# Designing a minibinder against PerR

A proline at the start of a helix, followed a turn later by two methionines, marks this site on PerR, the peroxide-responsive repressor from Acidithrix. Charged side chains and polar loops surround that nonpolar patch. The binder has 78 residues and meets the site with its second and third helices and the long loop between them.

Target sequence: MNSDSRASLFSEKESVDPAARIRAAGARVTPARMMVLETIIRSNGHLSTEEIFSAVGAINSEIHLSTIYRALETLEEIGIVEHVHLGHGKAIYHLSENLHQHLVCESCGSTLEAPPDLSARLELELSARLGFHIRAYHFSILGICQKCWNENNSTEKSKQPQEEETL

Starting binder: NEEAIQKIIDLGKEAAASGNENVKKLGYYTGFGLGYYYYFKDGNPFDFDFDFDFDEEEFSDEDEEIFLRIYRLIRALL

Here is the predicted structure of the unmutated complex.
């Protein structure tokens, strides 16, 4: 037990060493690769390309966008980050270990993340029943959110009886 | 601790203006570390946007080690 518990104000501090991750994956650590990876880690691991550009530019305004793109490409090629398409050309980058499935409502475009326990159950069931081991989620699951589902079902409302023929 | 930060900025700018490519890289690494520091603080009270034109594809093992050392030192200031 070391004295680094003061640094645990963010409790997830010990889960990632960006430089060690890059080296373990067989790539050289560079300022751009480090800065992009740090940005993704510190923002809960869900950033659009535009958000990554803005955050890295706030750290160093002299870095070219092409350098950031190449860093993202490298980090993705070596398996440290992945992207998920949310539709309309939008993509979100996240750490590969953050294997949680994105759910997108095709009616309103709202986005949810599957709870970790459900994602873990899916992995367990596929492994146990088929011997299949999930490595990554590269796509969203499309569906209908609760709000849109209720609106669709309310339009299936029953007929109002207009019966007064009794006498 | 503005004096310490200003001293680091001055050293980084001096390094970036060097005719020695390895010394210029120290200025670049310093700018990255300082930019990271100020990213978590609201605002940047200093003029330290370092103008570097490095090709990171030319990074050597020595460049990597020096970068990581400087980065970790500056990160510890946070």
């Amino acid at each position: 037990m070391n004295s680094d518990s003061r640094a645990s104000l963010f409790s997830e501090k010990e889960s990632v060493d960006p430089a060690a991750r890059i080296r373990a994956a067989g790539a050289r650590v560079t300022p751009a690769r480090m800065m992009v990876l740090e940005t993704i880690i510190r923002s809960n691991g869900h950033l659009s390309t535009e958000e990554i550009f803005s955050a890295v530019g706030a750290i160093n305004s002299e870095i070219h966008l092409s350098t950031i793109y190449r860093a993202l490409e490298t980090l993705e090629e070596i398996g440290i980050v992945e992207h998920v398409h949310l539709g309309h050309g939008k993509a979100i980058y996240h750490l590969s270990e953050n294997l949680h499935q994105h759910l997108v409502c095709e009616s309103c475009g709202s986005t949810l993340e599957a709870p970790p326990d459900l994602s873990a159950r899916l992995e367990l069931e596929l492994s146990a029943r088929l011997g299949f081991h999930i490595r990554a989620y590269h796509f969203s699951i499309l569906g209908i959110c609760q709000k849109c589902w209720n609106e669709n079902n309310s339009t299936e409302k029953s007929k109002q009886p207009q019966e007064e023929e009794t006498l | 601790n503005e004096e310490a930060i200003q001293k680091i900025i001055d050293l980084g700018k001096e390094a970036a203006a060097s005719g020695n490519e390895n010394v210029k890289k120290l200025g670049y690494y310093t700018g990255f570390g300082l930019g990271y520091y100020y990213y978590f603080k609201d605002g940047n009270p200093f003029d330290f946007d370092f103008d570097f034109d490095f090709d990171e594809e030319e990074f050597s093992d020595e460049d990597e080690e020096i970068f990581l050392r400087i980065y970790r030192l500056i990160r510890a200031l946070l």

Every structure and effect described here comes from a computational prediction of the interface, with nothing measured. Each variant is made from, and compared with, the best design so far, called the incumbent. All replacements are in the binder.

## Helix 2 aromatics and the acidic flank

Y36F is expected to leave affinity about the same, so the starting design remains the incumbent. The tyrosine lies against target E38, R42 and I59. Without its hydroxyl, the ring leaves R42 and reaches target M34 and M35, while binder R72 gains a salt bridge to target D17. These changes appear to balance.

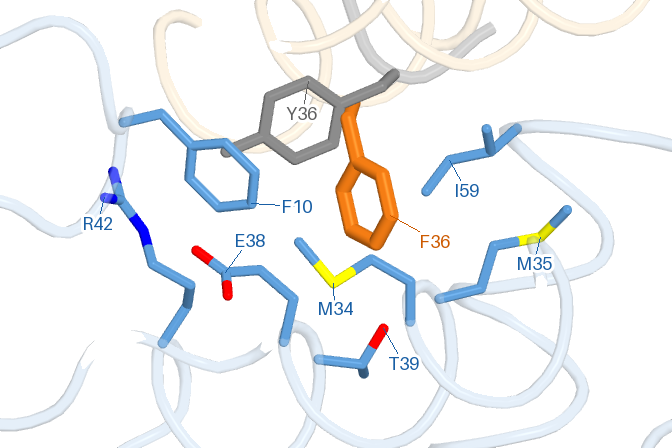
Y36F near target M34, M35, E38, R42 and I59, with the old side chain gray, the new one orange and target residues blue. In every panel, a dashed line is a polar contact in that particular model; a bond that most other predictions lack is treated as absent in the text.

Together, Y29K, F59N and D61N are expected to reduce affinity and are dropped. In the incumbent, Y29 touches target P31, F59 covers target R28, T30 and P31, and D61 pairs with R28. The variant cannot be placed reliably, so lost aromatic cover and a lost charge pair are only inferred causes.

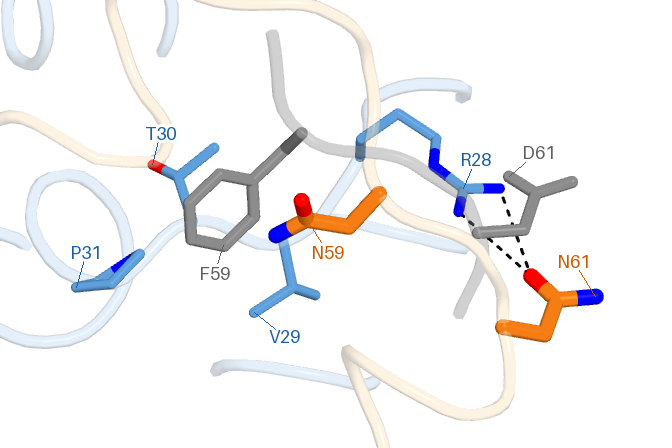
F59N and D61N beside target R28, V29, T30 and P31.

A large reduction in affinity is predicted for Y39E, E64V and E65S, which are also discarded. They remove a ring from target A58 and I59, along with the glutamates that pair with target R23. Valine also cannot reproduce the hydrogen bond from the E64 side chain to the target V29 backbone. No dependable structure shows which loss matters most.

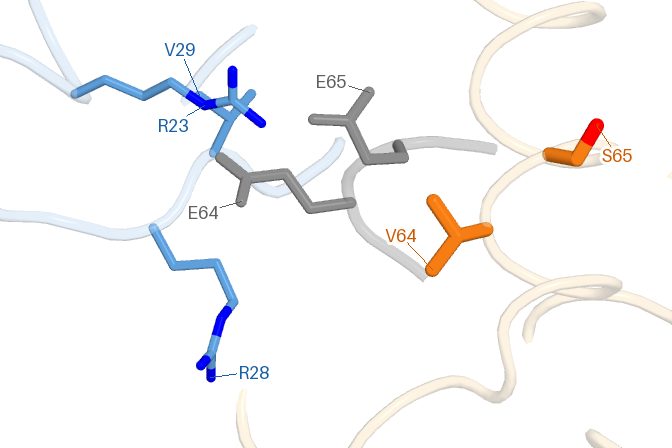
E64V and E65S, overlaid on the incumbent's pose, near target R23, R28 and V29.

## The connecting loop

The variant with F50Y, E56R and F59L is expected to reduce affinity sharply, and the incumbent stands. Binder F50 only grazes target E62, but E56 hydrogen-bonds to target T30 and the A32 backbone, near the patch under binder F59. An acid suits the start of a helix, where backbone NH groups are exposed, so arginine may be a poor match. The variant's placement is too uncertain to confirm this.

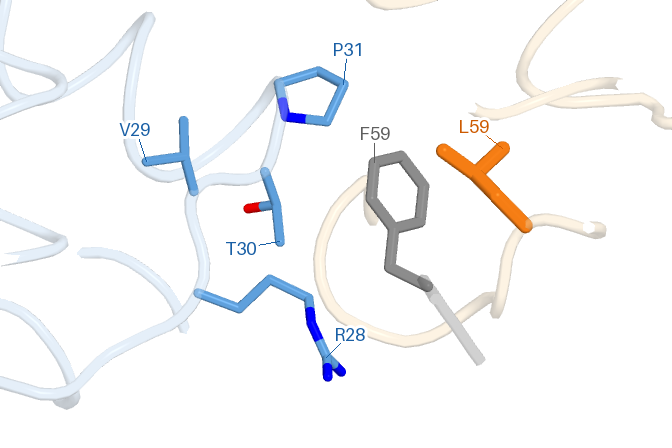
F59L, overlaid on the incumbent's pose, with target R28 through P31.

On its own, E57M is expected to reduce affinity and is not kept. Binder E57 has only marginal contact with target R70, and the variant has no reliable docked position, so contacts do not explain the result. A loss of longer-range charge attraction is one possibility.

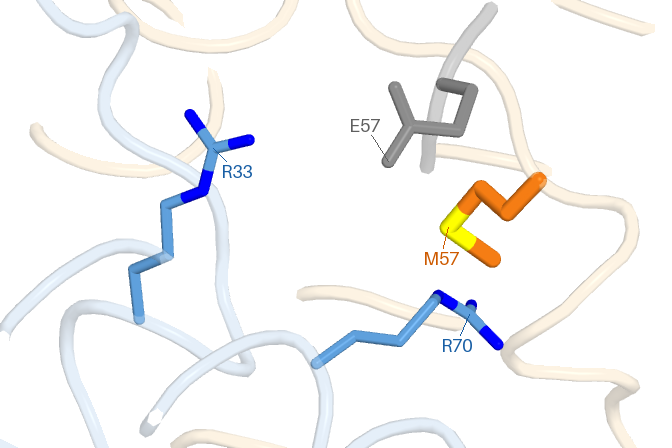
E57M, overlaid on the incumbent's pose, near target R33 and R70.

## The nonpolar patch and its edges

Combining F32L, L68E and Y71E lowers predicted affinity, leaving the incumbent in place. Binder F32 rests on target P31, M35 and N60, and L68 on target V29. Binder Y71 touches target M34 and hydrogen-bonds to E38. The new arrangement is uncertain, but carboxylates would plausibly be costly against nonpolar groups and beside the acidic E38.

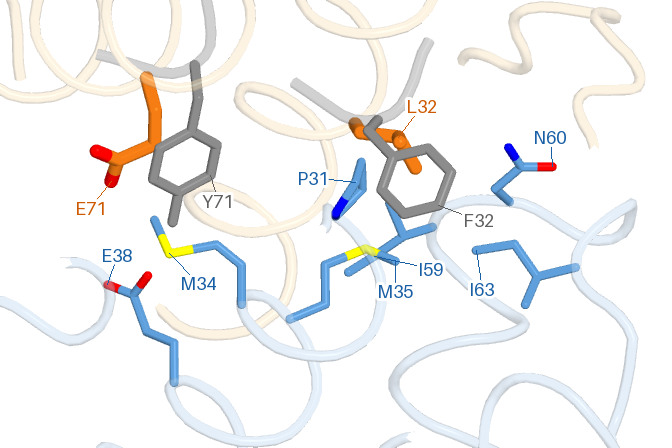
F32L and Y71E with target P31, M34, M35, E38 and N60.

Little change in affinity is expected from Y39I, which is not adopted. Tyrosine spans target A58 and I59, whereas isoleucine touches only I59. A smaller nonpolar side chain seems sufficient at this edge.

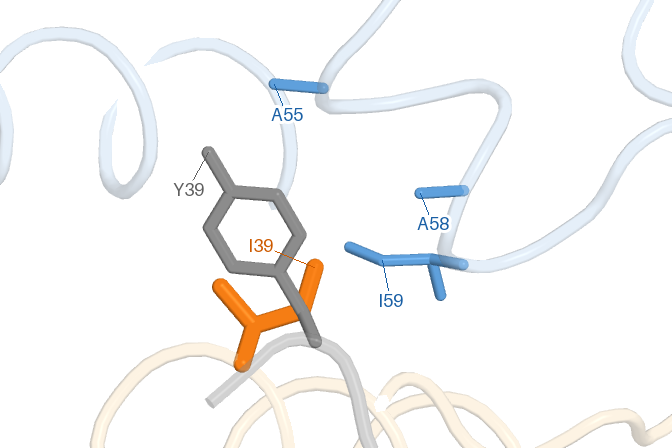
Y39I beside target A55, A58 and I59.

E65Q leaves predicted affinity essentially level, and the incumbent is unchanged. The salt bridge to target R23 gives way to a glancing contact, while binder L68 comes to lie against that arginine. This particular charge pair therefore looks dispensable.

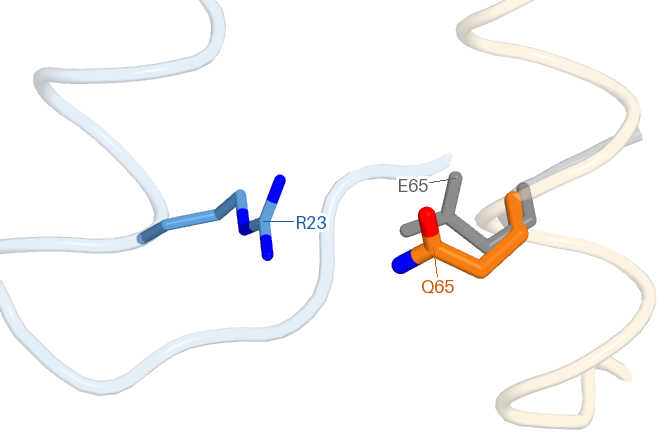
E65Q next to target R23.

## Around target N60 and D17

G35Q, Y36F and S60T together are expected to enhance affinity, and this variant becomes the incumbent. Where glycine hardly reaches target I59, Q35 lies along I59 and N60 and hydrogen-bonds to N60. Binder F36 trades target R42 and I59 for M34 and M35, and binder R72 again pairs with target D17. Binder T60, like the serine, just brushes target R28. Since Y36F alone is neutral, the glutamine is a plausible contributor, though its effect is not isolated.

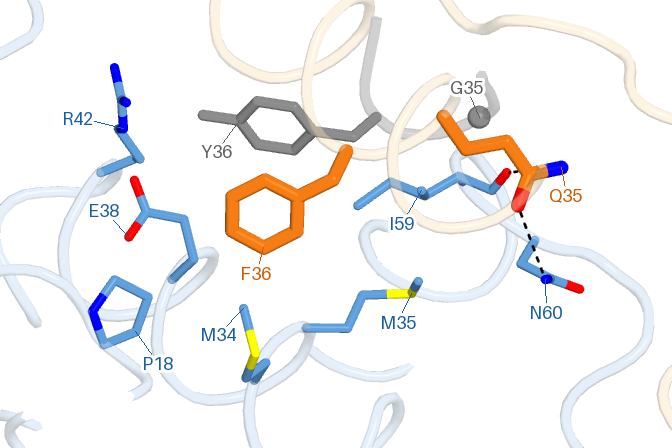
Y36F and G35Q among target M34, M35, E38, I59 and N60.

The single replacement R72Y is expected to enhance affinity and is carried forward. Arginine forms a salt bridge with target D17 but also sits near the positive target R23. Tyrosine lies against D17 and hydrogen-bonds to it, and binder R75 gains contact with D17 too. A neutral donor probably helps by engaging the acid without repelling the nearby arginine.

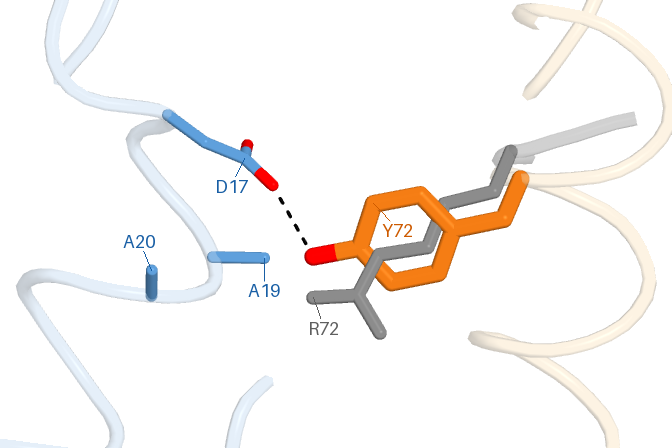
R72Y near target D17, A19 and A20.

With L26I, F32Y and Q35G, predicted affinity falls, so the incumbent stays. Binder position 26 has no lasting target contact in either form. Glycine gives up the glutamine's hydrogen bond to target N60, while Y32 makes its own and keeps contact with target P31 and M35. The new bond may be a poor substitute, although an effect of L26I within the binder cannot be excluded.

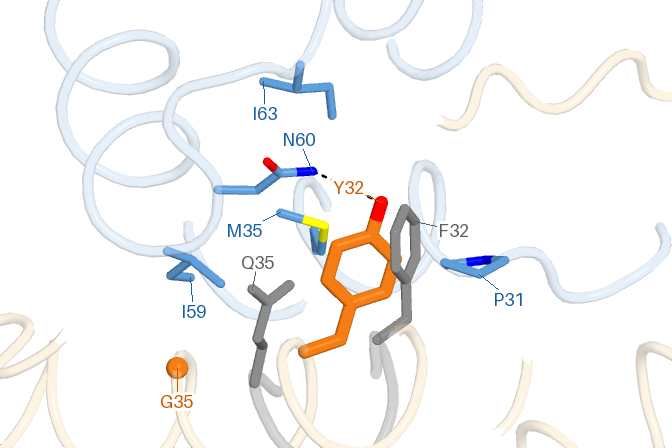
F32Y and Q35G with target P31, M35, I59 and N60.

## The methionine surface and the target R28 loop

F36N, Y39W and E57N are expected to reduce affinity as a set and are left behind. Binder F36 covers target M34, M35 and E38, whereas the small, polar asparagine only skims the last two. Binder W39 adds target A58 to the I59 contact, and position 57 stays free of steady contact. Uncovering the methionines may outweigh the gains, which include a hydrogen bond from binder D53 to target T67.

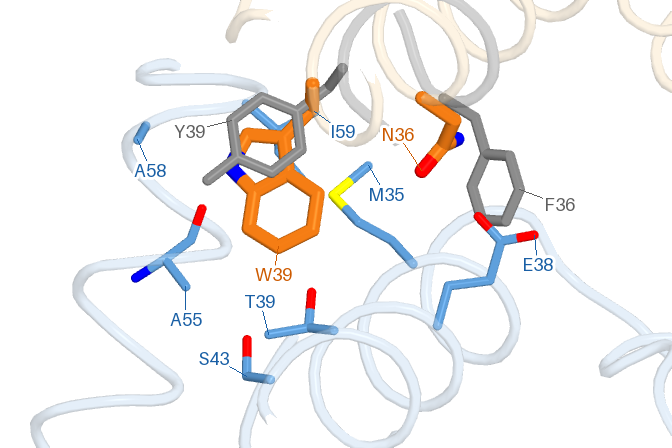
F36N and Y39W near target M35, E38, A58 and I59.

Reduced affinity is also predicted for F32L, F40Y and F59L, so none is retained. Binder L32 still reaches target P31 and M35. Y40, however, loses target T39 and I59 and a backbone hydrogen bond to R42. Binder L59 keeps its backbone bond to target R28 but no longer covers R28 or P31, and binder R75 separates from target D17. Thinner packing at several places is a reasonable explanation.

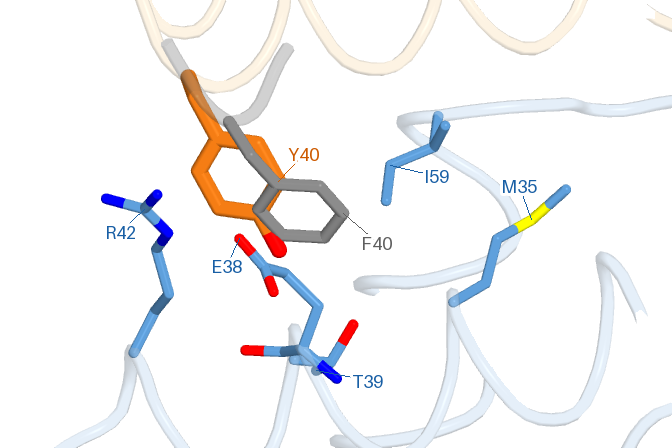
F40Y beside target E38, T39, R42 and I59.

The combination of F36V, F59H and E64R is expected to reduce affinity greatly and is rejected. No trustworthy complex emerges. Judging from the incumbent, valine would offer the target methionines less surface, and histidine would be more polar against target P31. Arginine would put a positive charge beside target R28, in place of a hydrogen-bond acceptor for the V29 backbone.

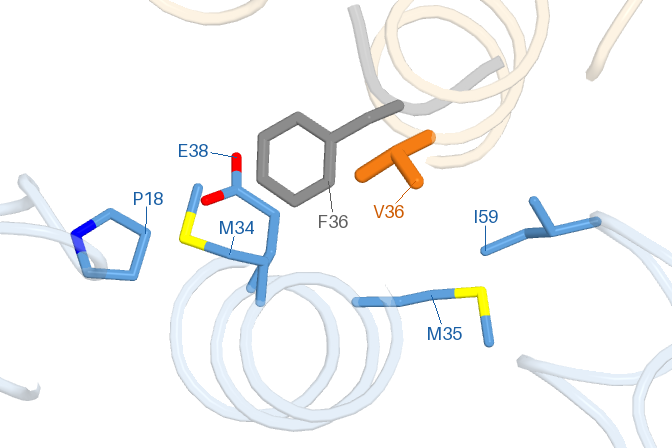
F36V with target P18, M34, M35, E38 and I59.

For Q35V, T60V and E64L, predicted affinity drops steeply, and the incumbent holds. Binder V35 touches target I59 but loses the hydrogen bond to N60, while binder V60 remains peripheral. L64 lies along target R28, V29 and T30 without the glutamate's bond to the V29 backbone. Binder F40 and F59 lose contacts as well. Nonpolar contact apparently does not make up for these polar links.

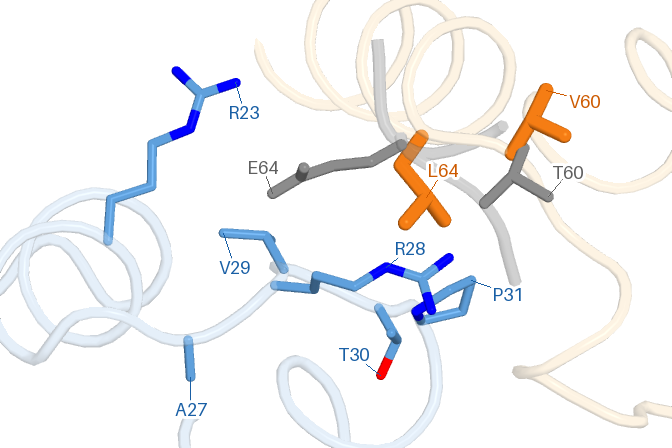
E64L and T60V near target R23, R28, V29 and T30.

## The loop's polar contacts and helix 3

D51S, E56D and E57D are expected to enhance affinity, giving a new incumbent. Binder D51 sits near the like-charged target E62, whereas serine nestles against target N60 through E62 and hydrogen-bonds to the side chain and backbone of S61. Binder D56 preserves the bond to target T30 and adds contact with T67. Binder D57 forms a salt bridge to target R70 that the glutamate lacks, and the binder F52 backbone bonds to target N60. Relieved repulsion and better polar geometry may both contribute.

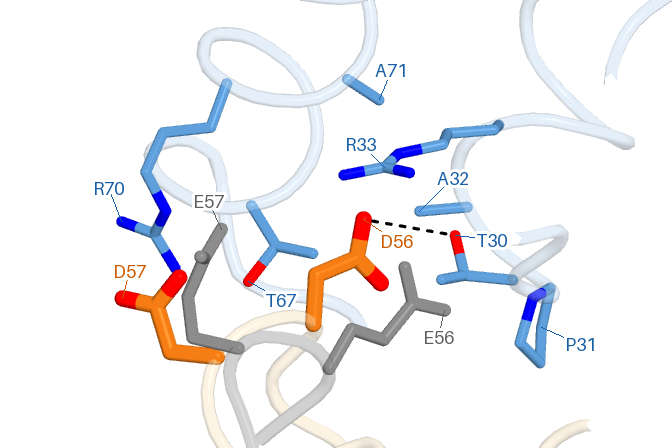
E56D and E57D among target T30, R33, T67 and R70.

A variant carrying E2S, I9K and F67L is expected to reduce affinity and is set aside. Binder positions 2 and 9, in helix 1, make no sustained target contact before or after. F67 bridges target P31 and M34, while leucine touches T30 and P31. Binder S51 also loses its bonds to target S61, although binder F52 gains contacts. The missing ring may matter, but so may indirect effects from helix 1.

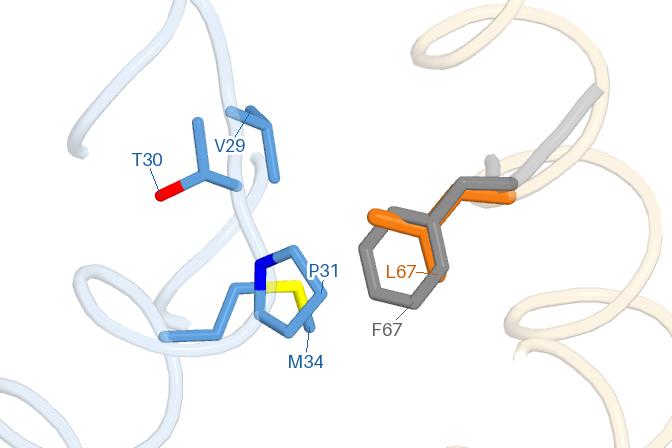
F67L beside target V29, T30, P31 and M34.

## The interface as a whole

The best design carries G35Q, Y36F, D51S, E56D, E57D, S60T and R72Y. Its interface is modelled with confidence, and its predicted affinity is far above that of the starting binder.

Final binder: NEEAIQKIIDLGKEAAASGNENVKKLGYYTGFGLQFYYYFKDGNPFDFDFSFDFDDDEFTDEDEEIFLRIYYLIRALL

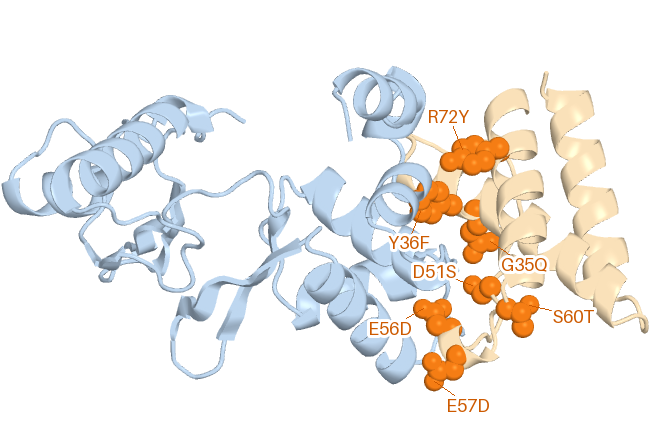
The final complex, with the target pale blue, the binder pale orange and side chains that differ from the start as orange spheres.

The predictions favor aromatic cover over target P31, M34 and M35, supplied by binder F32, F36, F59, F67 and Y71, with F40 extending toward target T39 and I59. Around this core, they favor glutamine at binder position 35 for hydrogen bonding near target I59 and N60, serine at 51 facing target S61, and tyrosine at 72 bonding to target D17 and R23. Acids suit binder positions 56, 57, 61 and 64, which face target T30, R70, R28 and the V29 backbone, respectively. In the starting binder, position 39 tolerates isoleucine and position 65 glutamine.

The predictions disfavor variants that shrink the core rings, put charges on the nonpolar patch, or remove the acids at binder positions 56, 57 and 64. Most of these preferences rest on grouped replacements, and only the predicted gain from R72Y and the predicted loss from E57M can be assigned to a single change.